Designing a minibinder against a Gordonia peptidoglycan ligase

The target was UDP-N-acetylmuramoyl-tripeptide--D-alanyl-D-alanine ligase from Gordonia, or possibly one domain of this cell wall enzyme. The site was made up mostly of helices and their adjoining loops, and the binder was a 66-residue helical miniprotein. All structures and outcomes here were predicted by computation, and none came from an experiment.

Target sequence: MAPTVLVAPVSAGVDEVRAMLRDLVEAAAAARSSSPRVRTWAVLGELPDTDDKSENERVIEHDRLGRQAVRLAVDKTMCVGHTRAVRALHQGAVMEGSWGDEVRMVATADEAGAALADDPRWRPGSDDVILVAGADPAVMALAGIWQEGRV

Starting binder: MSLLEEIKELGKKYKEYFKFNLNDPKAKKHWAQIRKLRRIVRANPNDKEIIKKAREEFEELVKAIQ

Structure prediction before any mutation:
Amino acid sequence: MAPTVLVAPVSAGVDEVRAMLRDLVEAAAAARSSSPRVRTWAVLGELPDTDDKSENERVIEHDRLGRQAVRLAVDKTMCVGHTRAVRALHQGAVMEGSWGDEVRMVATADEAGAALADDPRWRPGSDDVILVAGADPAVMALAGIWQEGRV
Amino acid sequence: MSLLEEIKELGKKYKEYFKFNLNDPKAKKHWAQIRKLRRIVRANPNDKEIIKKAREEFEELVKAIQ
């Protein structure tokens, strides 16, 4: 009755989340035979700095992460936040080939939650697989949209 | 229908195939080619030379995908 949610550890940096994007698409591929309408969703806020990198290095890494989501054919990517890193995440995905129906940026977790609940283009289905990642507790709490409903 | 729209429609159809053939070298190549053409045409909408070349590459890609 509820989508599968993959939640990155709060300490997960860009490298770990990049690996989890692969886990996301592989989980959906494994589910295809029983769930032919399965879609993949990435709900991403700014990630923690686990390697003491400069702000510019972190911006570049978020841009590359956004590009990776598109390269892996993730169906929907929601970029949550207003920092340089989140803008880079969004811009990387847009530049890699997305035109807004695959990628969206929202400034706050509340806006993200509203879109995920109320916008037909941005509401995951019960067969879908979702990755949630971000250092901001409000972004991490978005996983509760689907996990609280499963009982 | 514009070349950009044609590329987007091909991309939507091919994405569904690629999602479930992620490790197939041919699928990876075609997905990358579709994304490349989309970037080039989007960035150069009024450059007749670039659009003509992109149209030719697009038509070859459509044949190769079959």
């Amino acid at each position: 009755m509820a989508p599968t949610v993959l939640v990155a550890p709060v300490s997960a940096g860009v490298d770990e989340v990049r690996a989890m994007l692969r886990d996301l698409v592989e989980a959906a591929a494994a589910a295809r035979s029983s769930s032919p309408r399965v879609r993949t969703w990435a709900v991403l806020g700014e990630l923690p700095d686990t390697d003491d990198k400069s702000e510019n290095e972190r911006v570049i890494e978020h841009d590359r992460l956004g590009r990776q989501a598109v390269r892996l054919a993730v169906d929907k990517t929601m970029c949550v936040g207003h920092t340089r890193a989140v803008r880079a995440l969004h811009q990387g995905a847009v530049m890699e080939g997305s035109w807004g129906d695959e990628v969206r940026m929202v400034a706050t977790a509340d806006e993200a939650g509203a879109a995920l609940a109320d916008d037909p283009r941005w509401r995951p289905g019960s067969d879908d697989v979702i990755l949630v990642a971000g250092a901001d507790p409000a972004v991490m709490a978005l996983a509760g949209i689907w996990q609280e409903g499963r009982v | 229908m514009s070349l950009l729209e044609e590329i987007k429609e091909l991309g939507k159809k091919y994405k569904e195939y690629f999602k479930f053939n992620l490790n197939d070298p041919k699928a990876k190549k075609h997905w990358a080619q579709i994304r490349k053409l989309r970037r080039i045409v989007r960035a150069n909408p009024n450059d007749k030379e670039i659009i003509k070349k992109a149209r030719e590459e697009f038509e070859e890609l459509v044949k190769a995908i079959q």

At the outset, binder helix 1 ran past target W99, A73 and D75, ending near target A29 and R32. Binder helix 2 faced target R71 and the stretch from V94 to W99. Each mutant was made from, and compared with, the best design so far, called the template. All mutations were in the binder.

The first mutant combined K15F, F20I and R42K, and ranked far lower than the starting design. Binder K15 had formed salt bridges with target D75 and E102, binder F20 had rested against target A29, R32 and V38, and binder R42 had hydrogen-bonded to the backbone of target V94. The mutant could not be placed reliably on the target. Removing a positive charge between two carboxylates was a plausible cause, but no single mutation could be blamed.

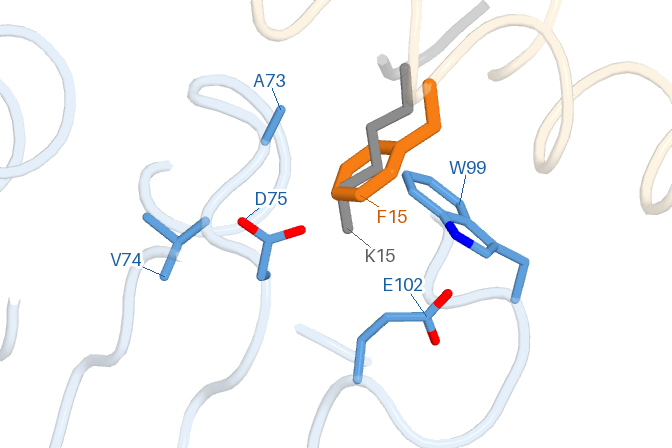
K15F near target A73, D75, W99 and E102, with the old side chain in gray, the new one in orange and target residues in blue. Each close-up shows one of several predicted models, with close polar atoms joined by dashes; the text counts only contacts that most of the models share.

With R35H, the modelled interaction got weaker. The arginine had lain against target R71, despite their shared charge, and made a salt bridge with target E96. Histidine only grazed target V70 and E96. Being shorter and mostly neutral, it apparently gave up the salt bridge without supplying much packing in return.

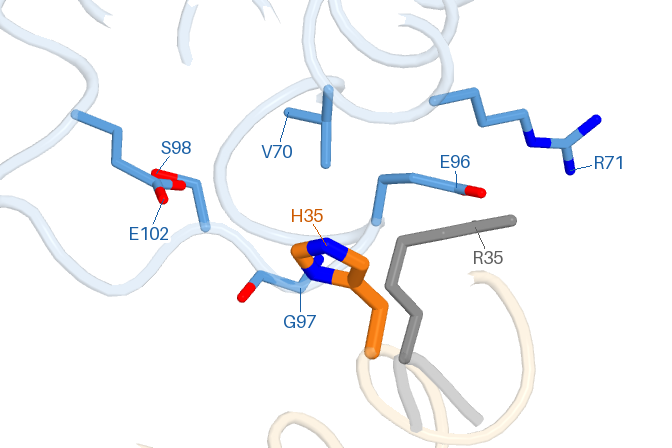
R35H beside target V70, R71 and E96.

R38Y came out ahead in the prediction. The arginine had contacted target G97 and W99 and hydrogen-bonded to the G97 backbone. Tyrosine lost that bond but kept both neighbors. Meanwhile, binder K12 and W31 gained contact with target W99 as binder R42 lost it, and binder K15 gained a hydrogen bond to the backbone of target V74. A flat ring may have suited the exposed glycine backbone and helped the binder settle around the tryptophan. This mutant became the template.

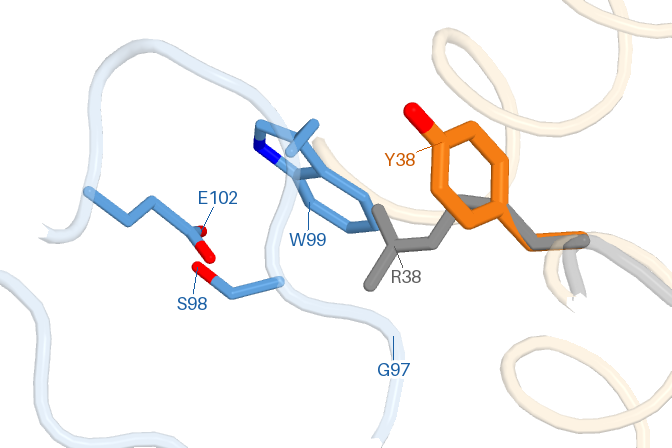
R38Y next to target G97, S98 and W99.

Together, L22V, R35F and R39H left the ranking essentially unchanged. Valine preserved the leucine's contact with target V25. Binder F35 lay against target V70, R71, E96 and W99, and binder H39 retained a hydrogen bond to the backbone of target E96, but both positions lost their salt bridges to that glutamate. Broader nonpolar contact may have offset the missing charge pairs. None of the three mutations was kept.

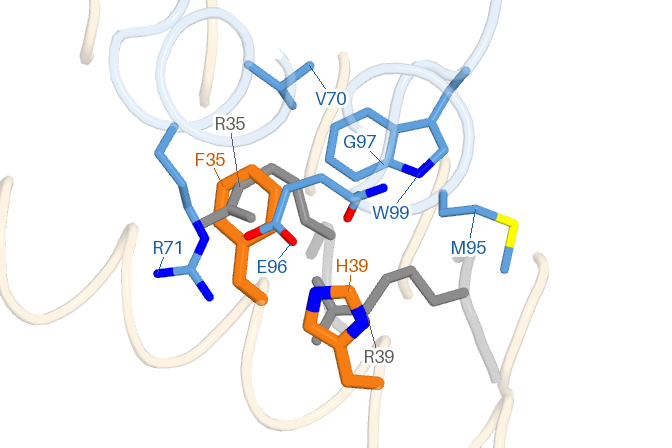
R35F and R39H with target V70, R71, E96 and W99.

A mutant carrying K12E, F20Q and Y38R was predicted to diminish binding. Binder K12 had leaned on target W99, whereas glutamate found no lasting partner. Glutamine at position 20 merely brushed target R32, in place of the phenylalanine's wider contact. The restored binder R38 regained its hydrogen bond to the backbone of target G97. Since Y38R undid an earlier gain, it probably contributed, though its share could not be separated from the others.

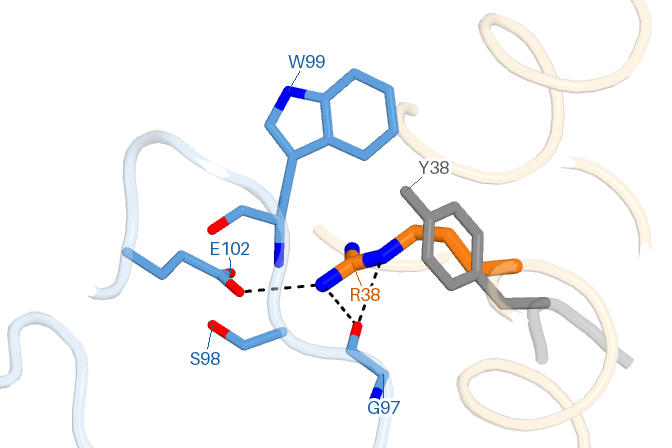
Y38R alongside target G97, S98 and W99.

F20K ranked about level with the template and was not adopted. Lysine kept the contact with target R32 but gave up those with target A29 and V38. Next door, binder K19 shifted toward target R32 and hydrogen-bonded to it through its own backbone. That adjustment may have compensated, or the aromatic ring may have contributed less than its contacts suggested.

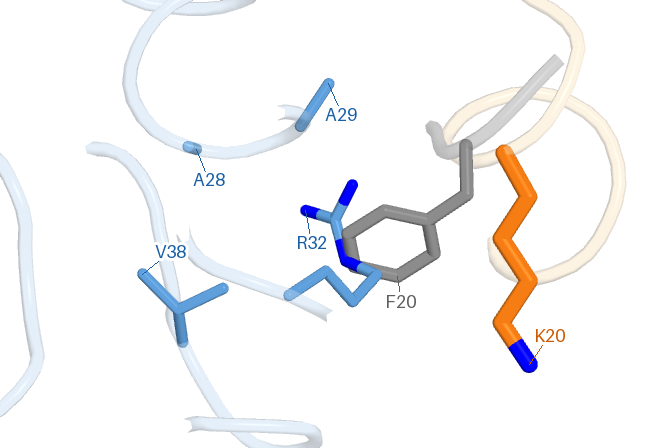
F20K among target A28, A29, R32 and V38.

Pairing E16D with R42H gave a weaker modelled interaction. Binder E16 had sat near the similarly charged target D75, while aspartate made only glancing contact with target R32. Histidine at position 42 lost the arginine's hydrogen bond to the backbone of target V94, presumably for lack of reach. Either mutation, or both, could have been responsible.

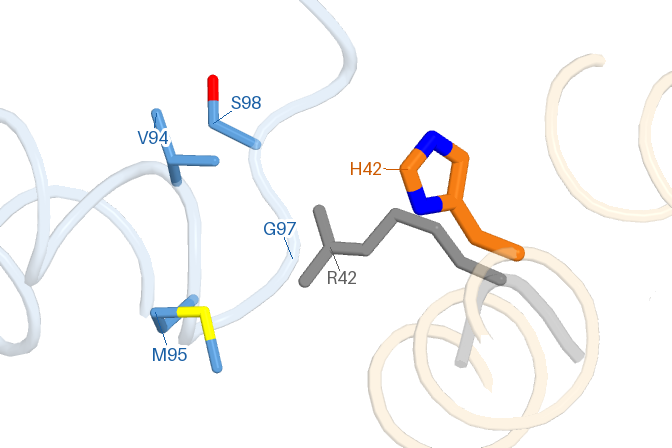
R42H near target V94, M95 and G97.

A32I and R35L together were predicted to boost binding. Binder A32 had made no consistent contact, but isoleucine reached target R71. Leucine at position 35 gave up the salt bridge with target E96 and nestled against target V70 and G97, also removing a positive charge from beside target R71. Binder W31 gained packing against that arginine, and binder F18 against target L72. This patch seemed to prefer nonpolar side chains, which can cover both a valine and the carbon stem of an arginine. Both mutations joined R38Y in the template.

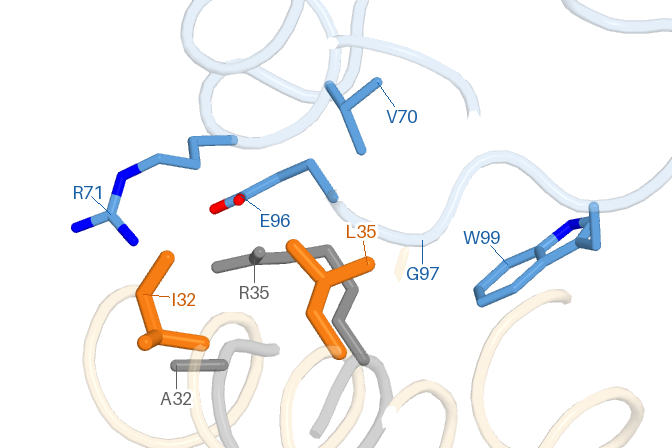
R35L and A32I facing target V70, R71, E96 and G97.

The prediction hardly moved for F20Q with N23K, so the template stayed as it was. Glutamine touched target R32 but not A29 or V38, and binder K19 again made a backbone hydrogen bond to target R32. Binder N23 had been free of the target, and lysine only skimmed target E26. This was another sign that position 20 could do without a ring.

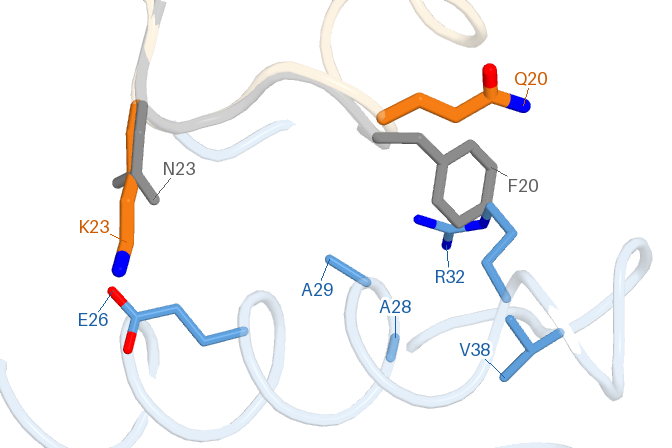
F20Q and N23K with target E26, A29, R32 and V38.

N23K alone also made no appreciable difference to the ranking and was left out. Neither asparagine nor lysine held a contact with the target from this loop position, so the added charge probably had little to act on.

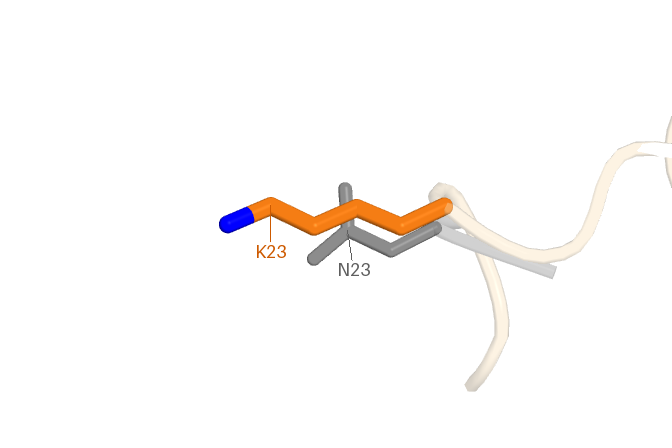
N23K, with no target residue close enough to be drawn.

On its own, E16D came out behind in the prediction. In this template, binder E16 formed a salt bridge with target R39 while still lying near target D75. Aspartate engaged neither. It carries the same charge but is one methylene shorter, which suggested that the glutamate's length was needed to reach the target arginine.

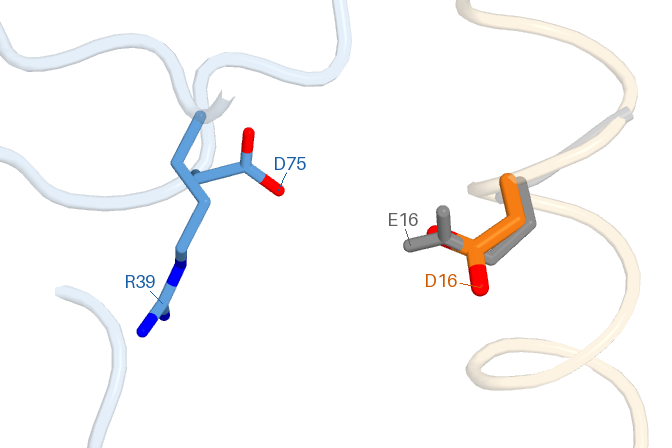
E16D beside target R39 and D75.

The modelled interaction became much weaker with G11S and F18L. Serine made fuller contact with target W99 than glycine had, but binder W31 lost its own contact with that residue. Binder F18 had covered target L72 and A73, whereas leucine scarcely reached A73. The smaller side chain may have left a gap, or the serine may have disturbed the arrangement around target W99; the pair did not distinguish these explanations.

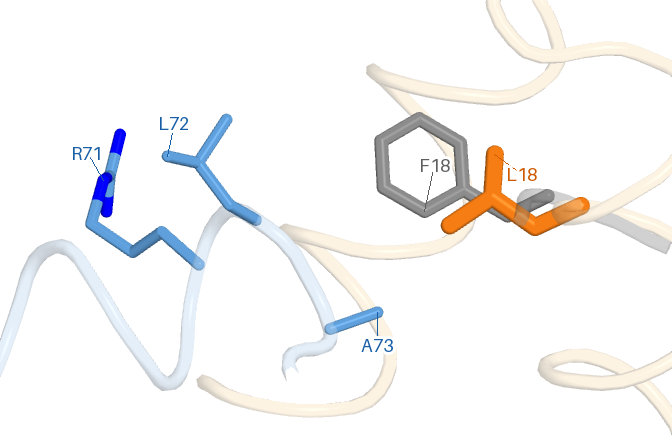
F18L next to target R71, L72 and A73.

L35A ranked far lower. Leucine had filled the space against target V70 and G97, and with alanine the prediction gave no dependable bound arrangement. Alanine also avoids placing a charge by target R71, so neutrality alone was evidently insufficient. The position appeared to need nonpolar bulk as well.

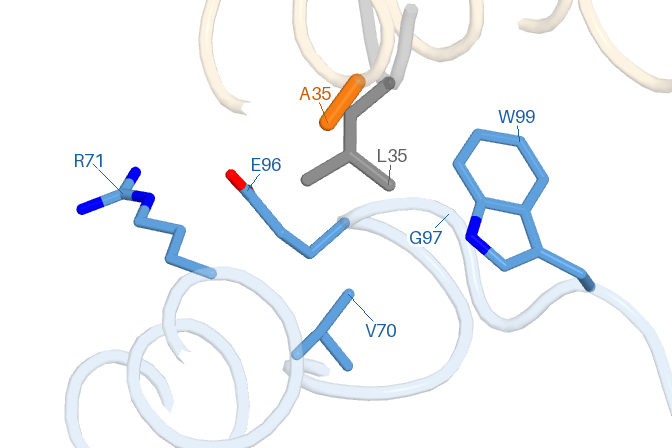
L35A with target V70, R71 and G97.

The combination of E9K, L22I and V41A ranked higher and became the template. Isoleucine at position 22 kept the leucine's contact with target V25 and lost the one with target E26. Binder positions 9 and 41 had no persistent contact with the target before or after. The contacts did not explain this gain, and no one mutation could take the credit.

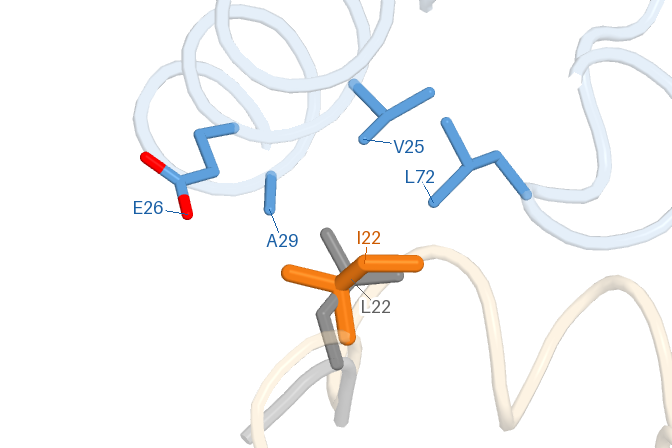
L22I near target V25, E26, A29 and L72.

Reverting position 35 with L35R was predicted to diminish binding sharply. Leucine had been touching target V70, R71 and G97. Arginine recovered the salt bridge with target E96 but put a positive charge back beside target R71. Binder W31 and I32 both lost their packing against that residue, and binder F18 lost target L72. This single change showed how much the leucine mattered in the model: the salt bridge seemed a poor exchange for the surrounding nonpolar cluster.

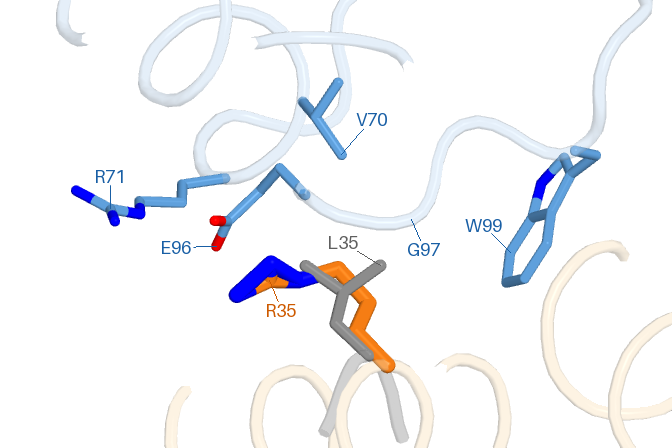
L35R among target V70, R71, E96 and G97.

F18V with W31M fell far behind in the prediction. Binder W31 had hydrogen-bonded to the backbone of target V70 and R71 and lain against target R71, A73 and W99, while binder F18 had covered target L72 and A73. No trustworthy complex emerged for the mutant. Methionine lacks the indole's hydrogen bond donor and valine is much smaller than phenylalanine, so either loss could have mattered.

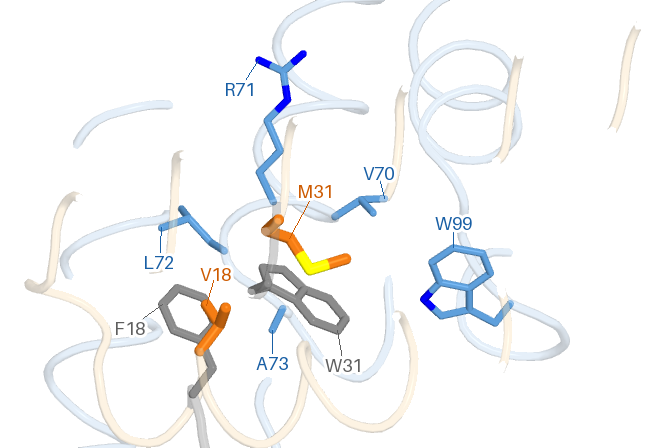
W31M and F18V with target V70, R71, L72, A73 and W99.

K19F made the modelled interaction far weaker. Lysine had formed a salt bridge with target D75, although it also lay near the positive target R39. Phenylalanine turned instead to target A28, R32 and V38, and binder F18 lost contact with target L72. The new packing apparently could not make up for the charge pair and the disturbance next door.

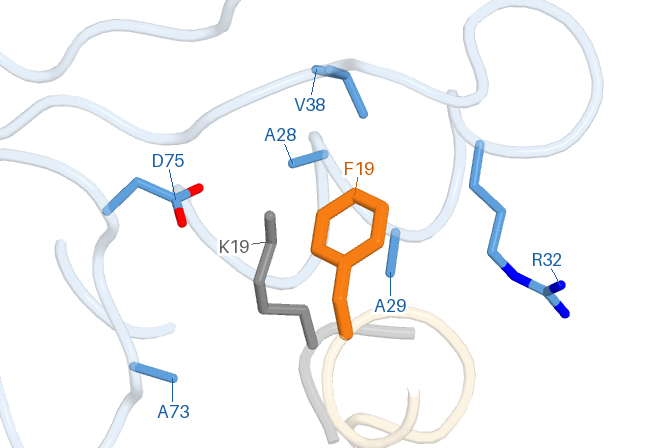
K19F amid target A28, R32, V38 and D75.

R42Q ranked far below the template. Arginine had hydrogen-bonded to the backbone of target V94 and M95 and rested against M95, whereas glutamine held on to nothing. Backbone carbonyls at the end of a helix make good partners for a long, positively charged donor, and glutamine probably lacked both the reach and the charge.

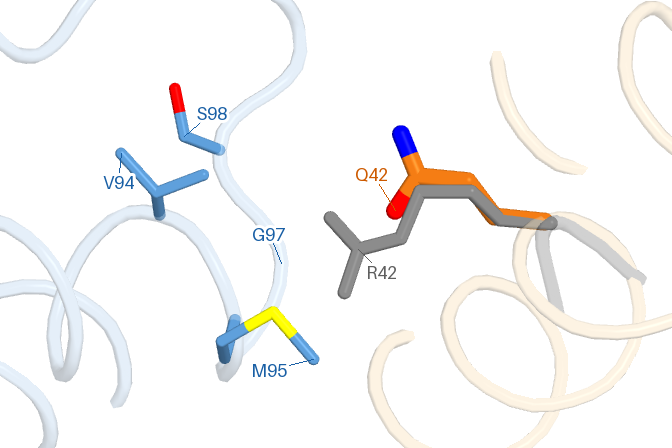
R42Q near target V94, M95 and G97.

The best design overall carried E9K, L22I, A32I, R35L, R38Y and V41A. It ranked far higher than the starting binder, and its interface was predicted with confidence.

Final binder: MSLLEEIKKLGKKYKEYFKFNINDPKAKKHWIQILKLYRIARANPNDKEIIKKAREEFEELVKAIQ

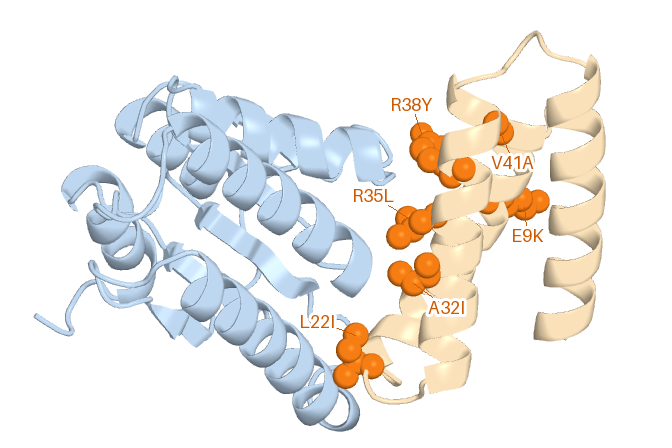
The final complex, with the target in pale blue, the binder in pale orange and side chains that differ from the start as orange spheres.

Against this target, the predictions favored a nonpolar cluster over target V70 to A73 and G97. Binder position 35 did best with leucine, in a template that also had I32, and position 38 preferred tyrosine to arginine. Binder F18 and W31 looked worth keeping as aromatics, although neither was changed alone. Around this cluster, the predictions favored long charged side chains: binder K19 for target D75, binder E16 for target R39, and binder R42 for the backbone of target V94 and M95. Binder K15, paired with target D75 and E102, probably belonged in that group too, on less direct evidence.

Binder positions 20 and 23 tolerated the polar replacements tried, apart from one mutant that also reversed R38Y and changed position 12. The changes to avoid, by these predictions, were arginine, histidine or alanine at position 35, a shorter side chain at 16 or 42, and trading the salt bridge at 19 for aromatic packing.